Helical minibinders for a Deinococcus monooxygenase family protein

The target was an antibiotic biosynthesis monooxygenase family protein from Deinococcus, possibly just one domain of it.

Target sequence: MYARVVMVMIRQGKTEGTVEIFQDALIPVLREQAGFRGARLLTDANSGKGLMITLWESEAQMRANEASGFFREQLARFAPVLSAPPSAEHYEVSVSV

The site spanned two helical stretches and nearby loops, and the starting design was an 83-residue minibinder.

Starting sequence: MSELEELIEFYKEGIPKSIPLEKRRIKLYKRLIKEYGGSEEIRKYLERKLRFAKEFLEGFYEARGTWIEFLRRKLREERRRNQ

Co-folded model of the target and the binder:
Amino acid sequence: MYARVVMVMIRQGKTEGTVEIFQDALIPVLREQAGFRGARLLTDANSGKGLMITLWESEAQMRANEASGFFREQLARFAPVLSAPPSAEHYEVSVSV
Amino acid sequence: MSELEELIEFYKEGIPKSIPLEKRRIKLYKRLIKEYGGSEEIRKYLERKLRFAKEFLEGFYEARGTWIEFLRRKLREERRRNQ
């Protein structure tokens, strides 16, 4: 299982709006992606930092999703609530409970 | 073209593509309020969604410059590091 971890900087006062987009817009289309296994959104209202974590059955499916342009298209939808374009890192999930 | 230059070009064109979709969402919520707004609970929910959609539309018009300037700054930093 692999994870894409997207670091976001949320504009002041926009945490609720970011949660709304993640819930209402991103998750439904993620469920249609091959190999998608789950998602988490972590937020810290004090710093404005957030982590968008998506879980994938395989590295190959995660990389195919990234190469398709899906990632870039979804990130553009967050433009109204983010102070800067997000950045992404990729990890193998070594332990999951 | 570098990956940062490709991202700059992508967002210069890609963010405006969300504008028509958000306009359609605004029209949809207005129609749903007319059709189902007799219930106070449903109307309050739909009016909140309509408010967010209008704010997002305005946000898309404003966000292109902010994100492009951030990426241009990152590109300048990368070029200095490679010199």
């Amino acid at each position: 299982m692999y994870a894409r971890v997207v670091m976001v900087m949320i504009r002041q006062g926009k945490t609720e709006g970011t949660v709304e987009i993640f819930q209402d817009a991103l998750i439904p289309v993620l469920r249609e992606q091959a190999g998608f296994r789950g998602a988490r959104l972590l937020t810290d209202a004090n710093s404005g930092k957030g982590l968008m974590i998506t879980l994938w059955e395989s590295e190959a499916q995660m990389r195919a999703n990234e190469a398709s342009g899906f990632f870039r298209e979804q990130l553009a939808r967050f433009a109204p609530v983010l102070s800067a374009p997000p950045s992404a890192e990729h990890y193998e999930v070594s332990v999951s409970v | 073209m570098s990956e940062l230059e490709e991202l700059i070009e992508f967002y210069k064109e890609g963010i405006p593509k969300s504008i028509p979709l958000e306009k359609r969402r605004i029209k949809l919520y207005k129609r749903l309020i007319k059709e189902y707004g007799g219930s106070e609970e449903i109307r309050k929910y739909l009016e909140r969604k309509l408010r967010f959609a209008k704010e997002f539309l305005e946000g898309f018009y404003e966000a292109r410059g902010t994100w492009i300037e951030f990426l241009r700054r990152k590109l300048r930093e990368e070029r200095r590091r490679n010199q």

One side of the site was acidic, with the target's Glu16, Glu20 and Asp24. Another part was largely nonpolar, running from Ala76 and Ala79 into a loop containing Pro80, Val81, Leu82, Ala84 and Pro85. All structures and binding changes described here came from computation, and none was observed in an experiment.

Each swap changed a binder residue, and each mutant was compared with the current lead, initially the starting design. That design could not be placed on the target with confidence, so its residues had no dependable contacts.

The first mutant, Glu69Arg, reversed a charge in the binder's second helix. Computed binding stayed about level. The placement remained uncertain, and the swap was not kept.

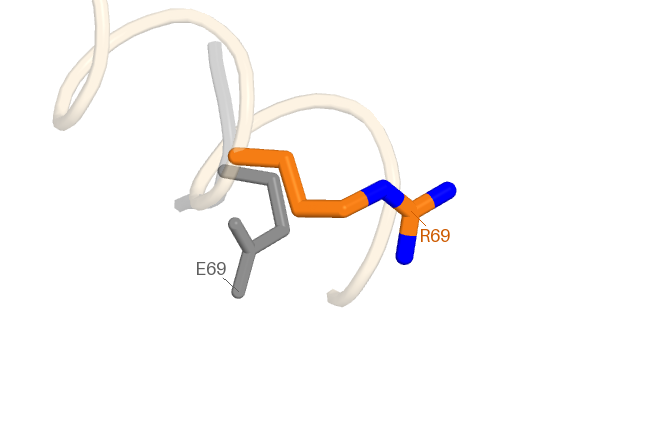
Glu69Arg, with no target residue near enough to draw; close-ups show the old side chain in gray, the new one in orange and target residues in blue. Only one of the repeated predictions is pictured each time, with dashes for its possible hydrogen bonds; the text goes by what most predictions agree on, which may be fewer bonds.

Ile15Trp enlarged a nonpolar side chain in the first helix, while Lys49Arg exchanged one positive residue for another in the second. The pair was disfavored by the calculation. With no reliable binding mode, neither swap could be singled out.

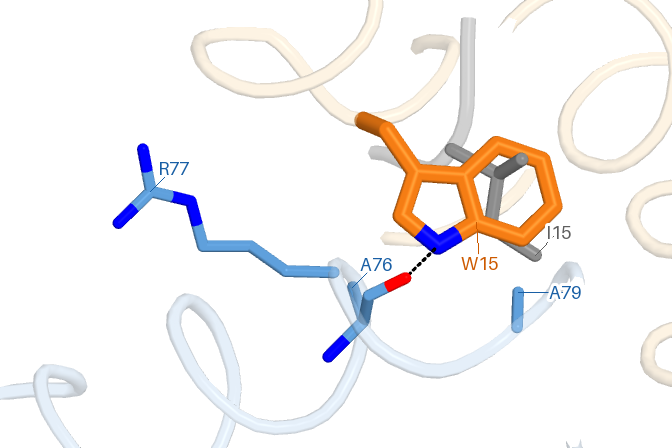
Ile15Trp with the target's Ala76, Arg77 and Ala79.

Lys49Arg was then combined with Phe10Trp, a larger aromatic in the first helix. Computed binding went down, and the binder still lacked a clear position. The shared arginine was a possible culprit, but it was never tested alone.

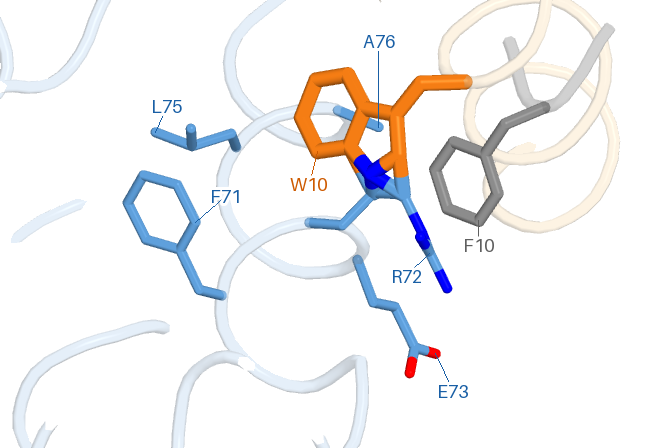
Phe10Trp with the target's Phe71, Arg72, Glu73, Leu75 and Ala76.

Phe56Val replaced a ring in the second helix with a short, branched side chain. This mutant came out behind in the prediction, again without trustworthy contacts. Valine offers less nonpolar surface and suits helices poorly, and either might have mattered.

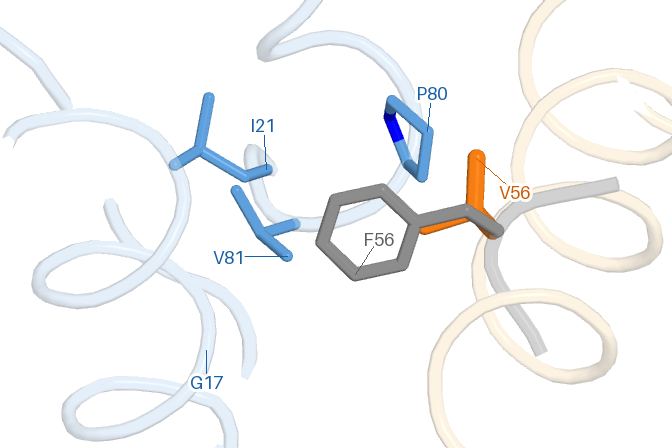
Phe56Val with the target's Gly17, Ile21, Pro80 and Val81.

Glu6Ile removed a charge from the first helix, and Trp67Leu trimmed a large aromatic in the second. Together they lowered computed binding. The docking stayed ambiguous and could not show which was responsible.

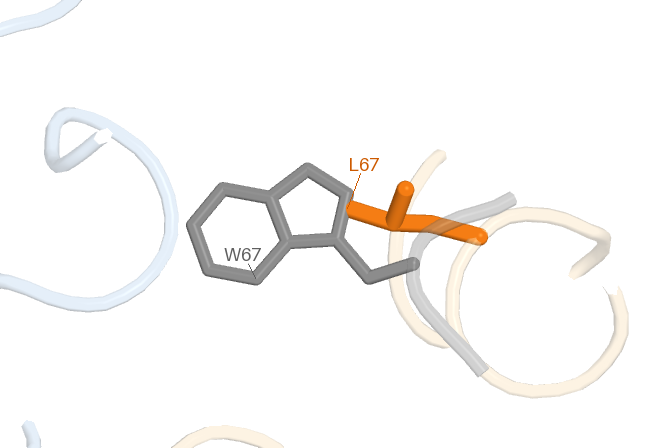
Trp67Leu, with the old binder overlaid on the new pose and no target residue close enough to draw.

Tyr11Phe took only a hydroxyl group off a ring in the first helix. The calculation disfavored it. The hydroxyl may have been useful, though no dependable model revealed a partner for it.

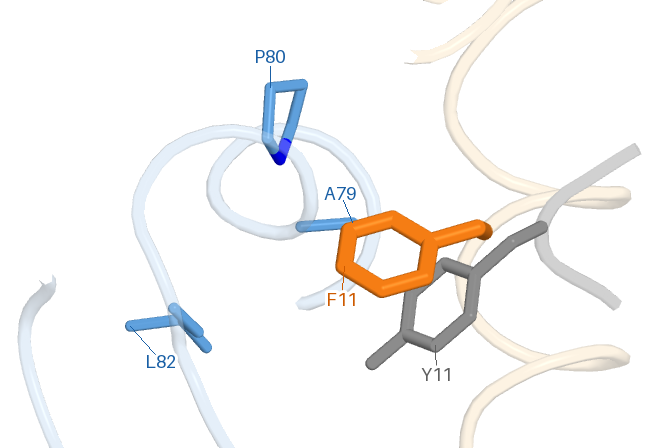
Tyr11Phe with the target's Ala79, Pro80 and Leu82, the old binder overlaid on the new pose.

Leu71Lys put a positive charge at a nonpolar position late in the second helix. Computed binding fell, and the placement was still unresolved. Lysine is costly to bury, which would have mattered if this position needed to pack.

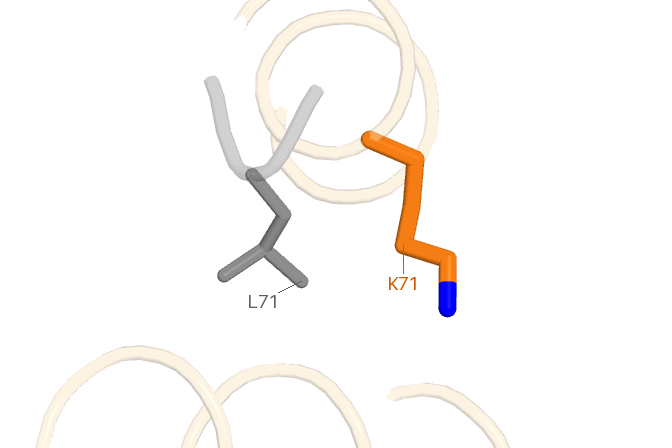
Leu71Lys, with the old binder superimposed on the new pose and no target residue in drawing range.

Lys49Ser exchanged a long, positive side chain for a short, neutral one. It finished behind the current lead in the prediction. No contacts could be assigned, but the lost charge or reach might have counted against it at a partly acidic site.

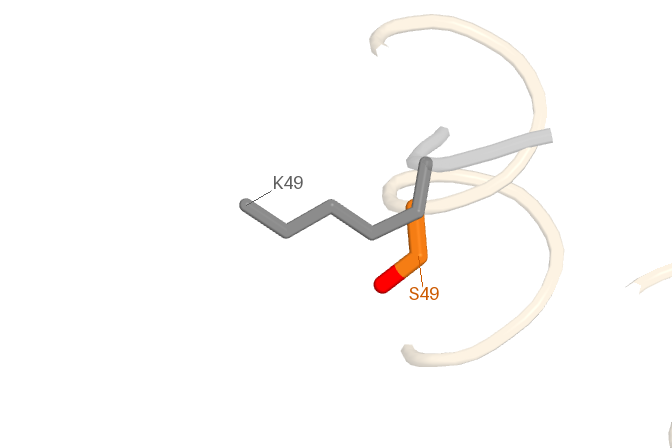
Lys49Ser, with the old binder superimposed on the new pose and no target residue nearby.

Tyr11Glu turned the first-helix tyrosine into an acid. Computed binding declined, with no settled binding mode. Since phenylalanine had also lost ground, the position may have needed both ring and hydroxyl.

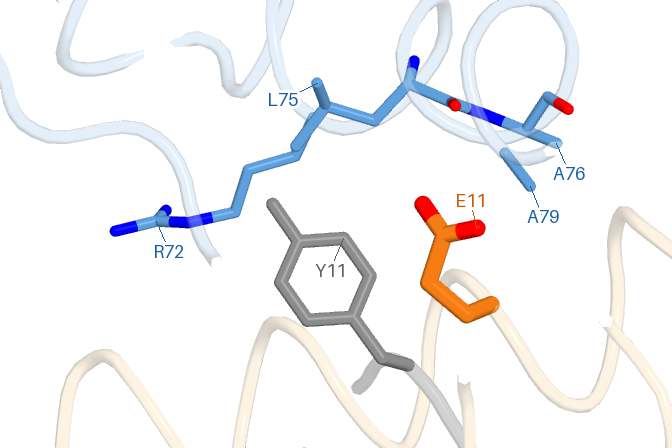
Tyr11Glu with the target's Arg72, Leu75, Ala76 and Ala79.

The next mutant joined Ile15Met, a more flexible side chain in the first helix, with Phe52His, a smaller, more polar ring in the second. The prediction put it behind. Its orientation was uncertain, and the two effects could not be separated.

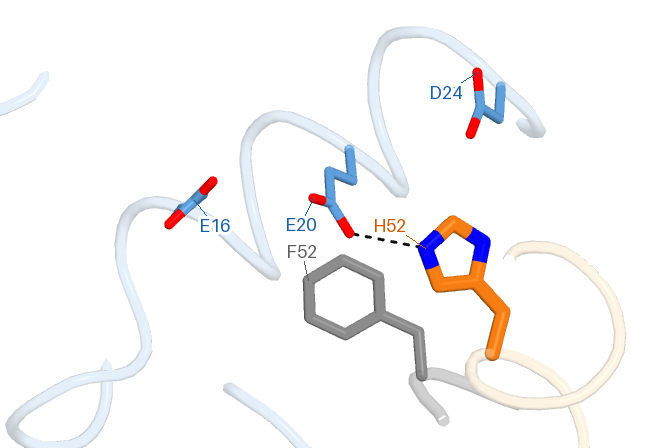
Phe52His with the target's Glu16, Glu20 and Asp24.

Phe60Val and Trp67Tyr shrank two aromatics in the second helix at once. Computed binding dropped. Lost nonpolar surface was a plausible cause, although no firm contacts supported it.

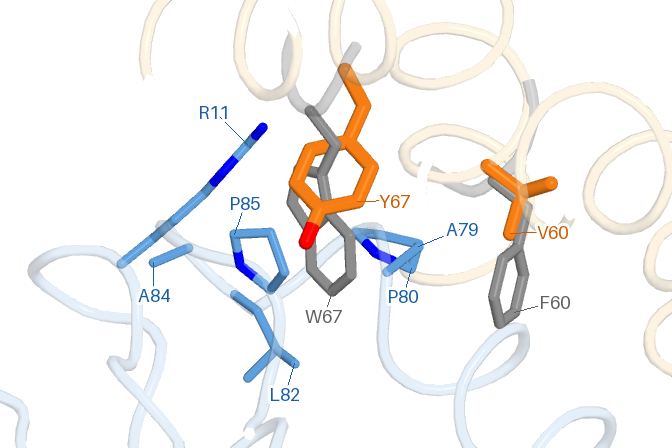
Trp67Tyr and Phe60Val with the target's Arg11, Ala79, Pro80, Leu82, Ala84 and Pro85, the old binder overlaid on the new pose.

Glu3Arg reversed a charge near the binder's N-terminus, and Phe10Asn made an aromatic position small and polar. The combination probably came out behind in the prediction, with some doubt. The placement remained too uncertain to suggest why.

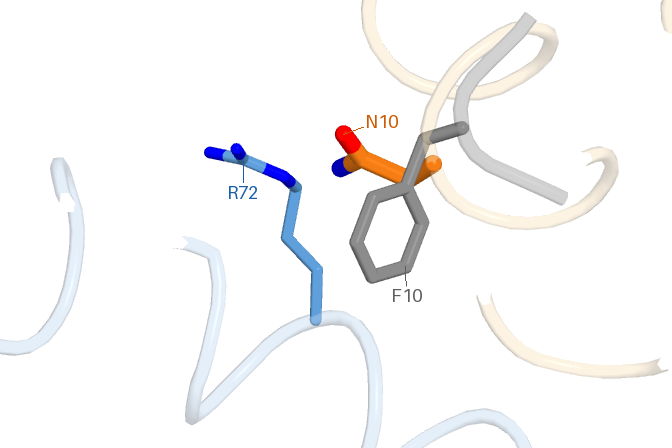
Phe10Asn with the target's Arg72, the old binder overlaid on the new pose.

Tyr11Ile substituted a branched hydrocarbon for the tyrosine. It was disfavored by the calculation and gave no reliable docking. Aromatic, acidic and aliphatic replacements had now all trailed tyrosine, suggesting that its particular shape and polarity mattered.

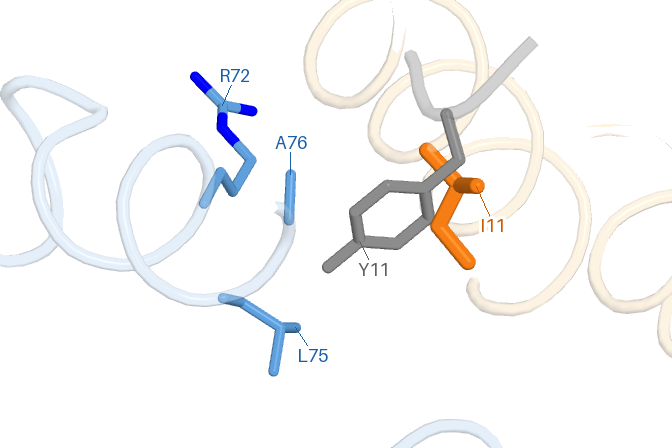
Tyr11Ile with the target's Arg72, Leu75 and Ala76.

Phe52Lys replaced the second-helix phenylalanine with a flexible, positive side chain. Computed binding went down, and the binder remained without a clear position. Adding positive charge was apparently not enough, even with acids available on the target.

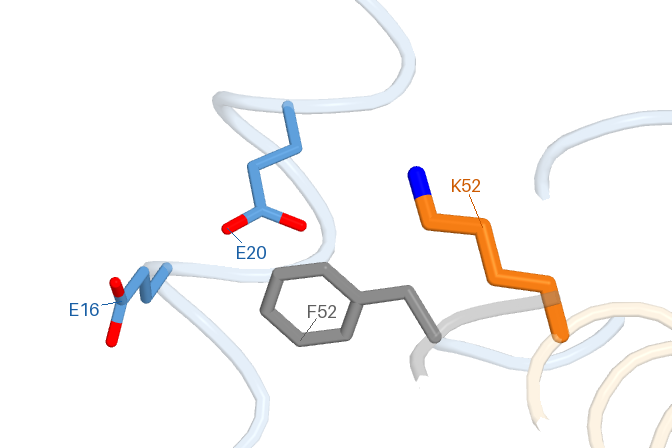
Phe52Lys with the target's Glu16 and Glu20.

Phe52Leu replaced the same ring, which had no dependable contacts, with a smaller nonpolar side chain. Computed binding went up sharply, and this mutant became the current lead. The binder now had a well-defined position, with Leu52 resting against the target's Glu16 and Glu20. Glutamate has a hydrocarbon stretch behind its charged tip, and leucine could pack there. It may have fitted where phenylalanine was too bulky and lysine, or perhaps histidine, too polar.

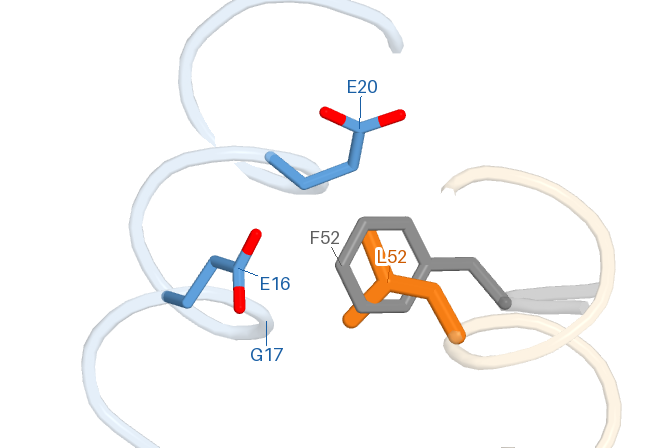
Phe52Leu with the target's Glu16, Gly17 and Glu20.

On this Leu52 background, Glu41Lys reversed the charge of a second-helix residue that made no lasting contact with the target. Computed binding was essentially unchanged. The lysine found no steady partner either, which likely explained the indifference, and the current lead stayed.

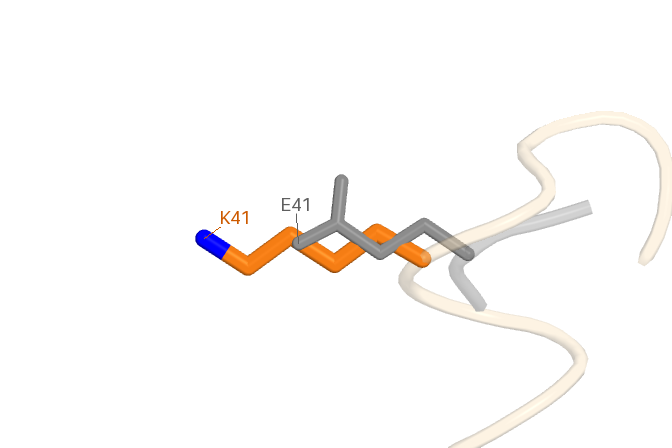
Glu41Lys, with no target residue close enough to draw.

Glu41Lys was next paired with Tyr45Lys, one helical turn along, where the tyrosine also had no persistent target contact. This mutant came out far behind in the prediction. Neither lysine engaged the target, so the contacts did not explain the loss. Because Glu41Lys alone had been neutral, suspicion fell on Tyr45Lys, alone or in combination. It might have disturbed the binder's own packing or crowded positive charges together.

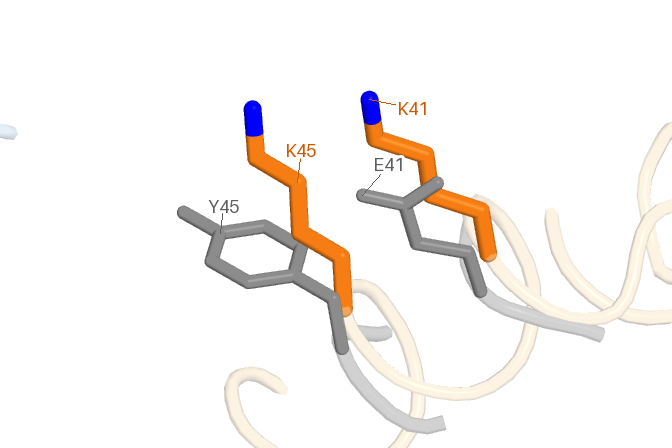
Glu41Lys and Tyr45Lys, with the old binder overlaid on the new pose and no target residue in drawing range.

Ala63Ile enlarged a second-helix residue that sat against the target's Ala79. The calculation strongly disfavored it, and the binder no longer docked with confidence. Two alanines in contact imply a close approach, and isoleucine probably wedged the surfaces apart.

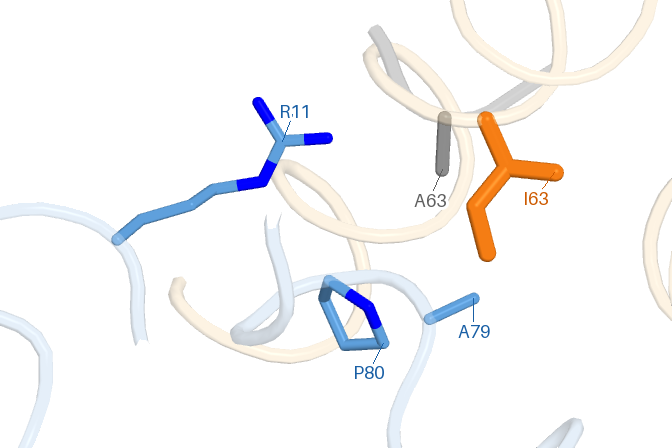
Ala63Ile with the target's Arg11, Ala79 and Pro80, the mutant overlaid on the earlier design's pose.

Another mutant combined Glu41Lys with Gly14Gln in the first helix. Neither original residue had touched the target consistently. Computed binding rose, and both swaps entered the current lead. Gln14 packed against the target's Ala76, while Lys41 again had no steady partner. Given the neutral result for Glu41Lys alone, glutamine was the likely source of the gain. It supplied a side chain where glycine had none and may also have steadied the helix.

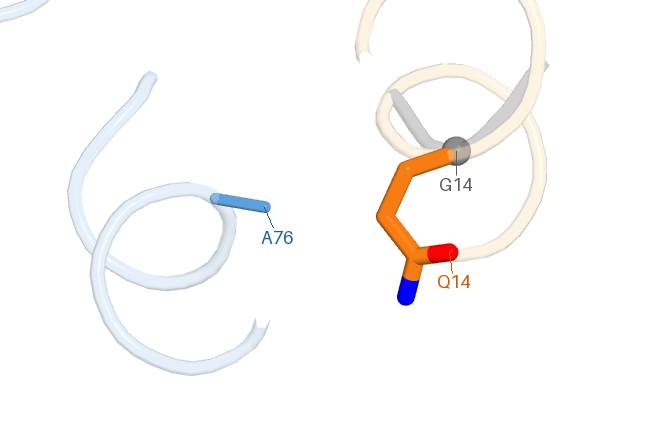
Gly14Gln with the target's Ala76.

That mutant was the best design overall. It carried Gly14Gln, Glu41Lys and Phe52Leu, had a confidently modelled interface, and was far ahead of the start in predicted binding.

Final sequence: MSELEELIEFYKEQIPKSIPLEKRRIKLYKRLIKEYGGSEKIRKYLERKLRLAKEFLEGFYEARGTWIEFLRRKLREERRRNQ

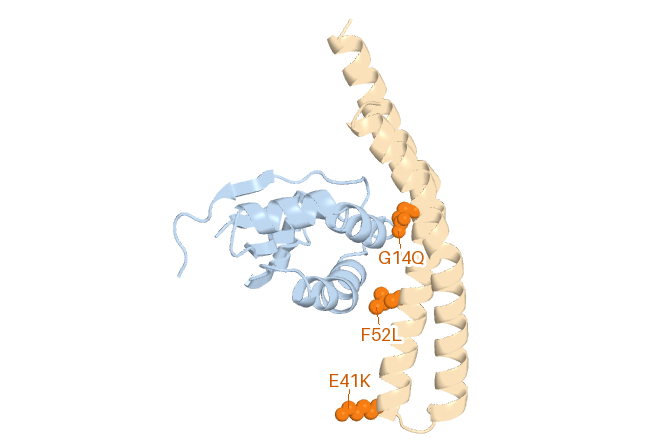
The final complex, with the target in pale blue, the binder in pale orange and side chains that differ from the start as orange spheres.

At the target's acidic patch, the predictions favored a compact nonpolar residue flanked by positive ones. The binder's Leu52 lay against Glu16 and Glu20, while its Arg48 formed salt bridges to both, Arg51 to Glu16, and Lys49 to Glu20 and Asp24. Elsewhere, the binder's Glu62 paired with the target's Arg11.

Across the nonpolar surface, the predictions favored large hydrophobic side chains. The binder's Phe56 covered the target's Gly17, Glu20, Ile21, Pro80 and Val81, and its Phe60 met Ala79 and Pro80. Its Trp67 lay along Phe78, Ala79, Leu82, Ala84 and Pro85 and hydrogen-bonded to the Leu82 backbone, with Phe70 and Leu71 also resting on Pro85. From the binder's first helix, Phe10 packed on the target's Arg72 and Glu73, Tyr11 and Gln14 on Ala76, and Ile15 on Ala79. In hindsight, many of the early losing mutants had altered these positions, though often in pairs and always without a reliable structure.

Overall, the predictions favored leucine at binder position 52, alanine at 63, tyrosine at 11 and probably glutamine at 14. They argued against bulk at 63, shrinking Phe56, shortening Lys49 to serine, and placing lysine at 52, at 71 or, most likely, at 45, even though that position made no steady contact with the target.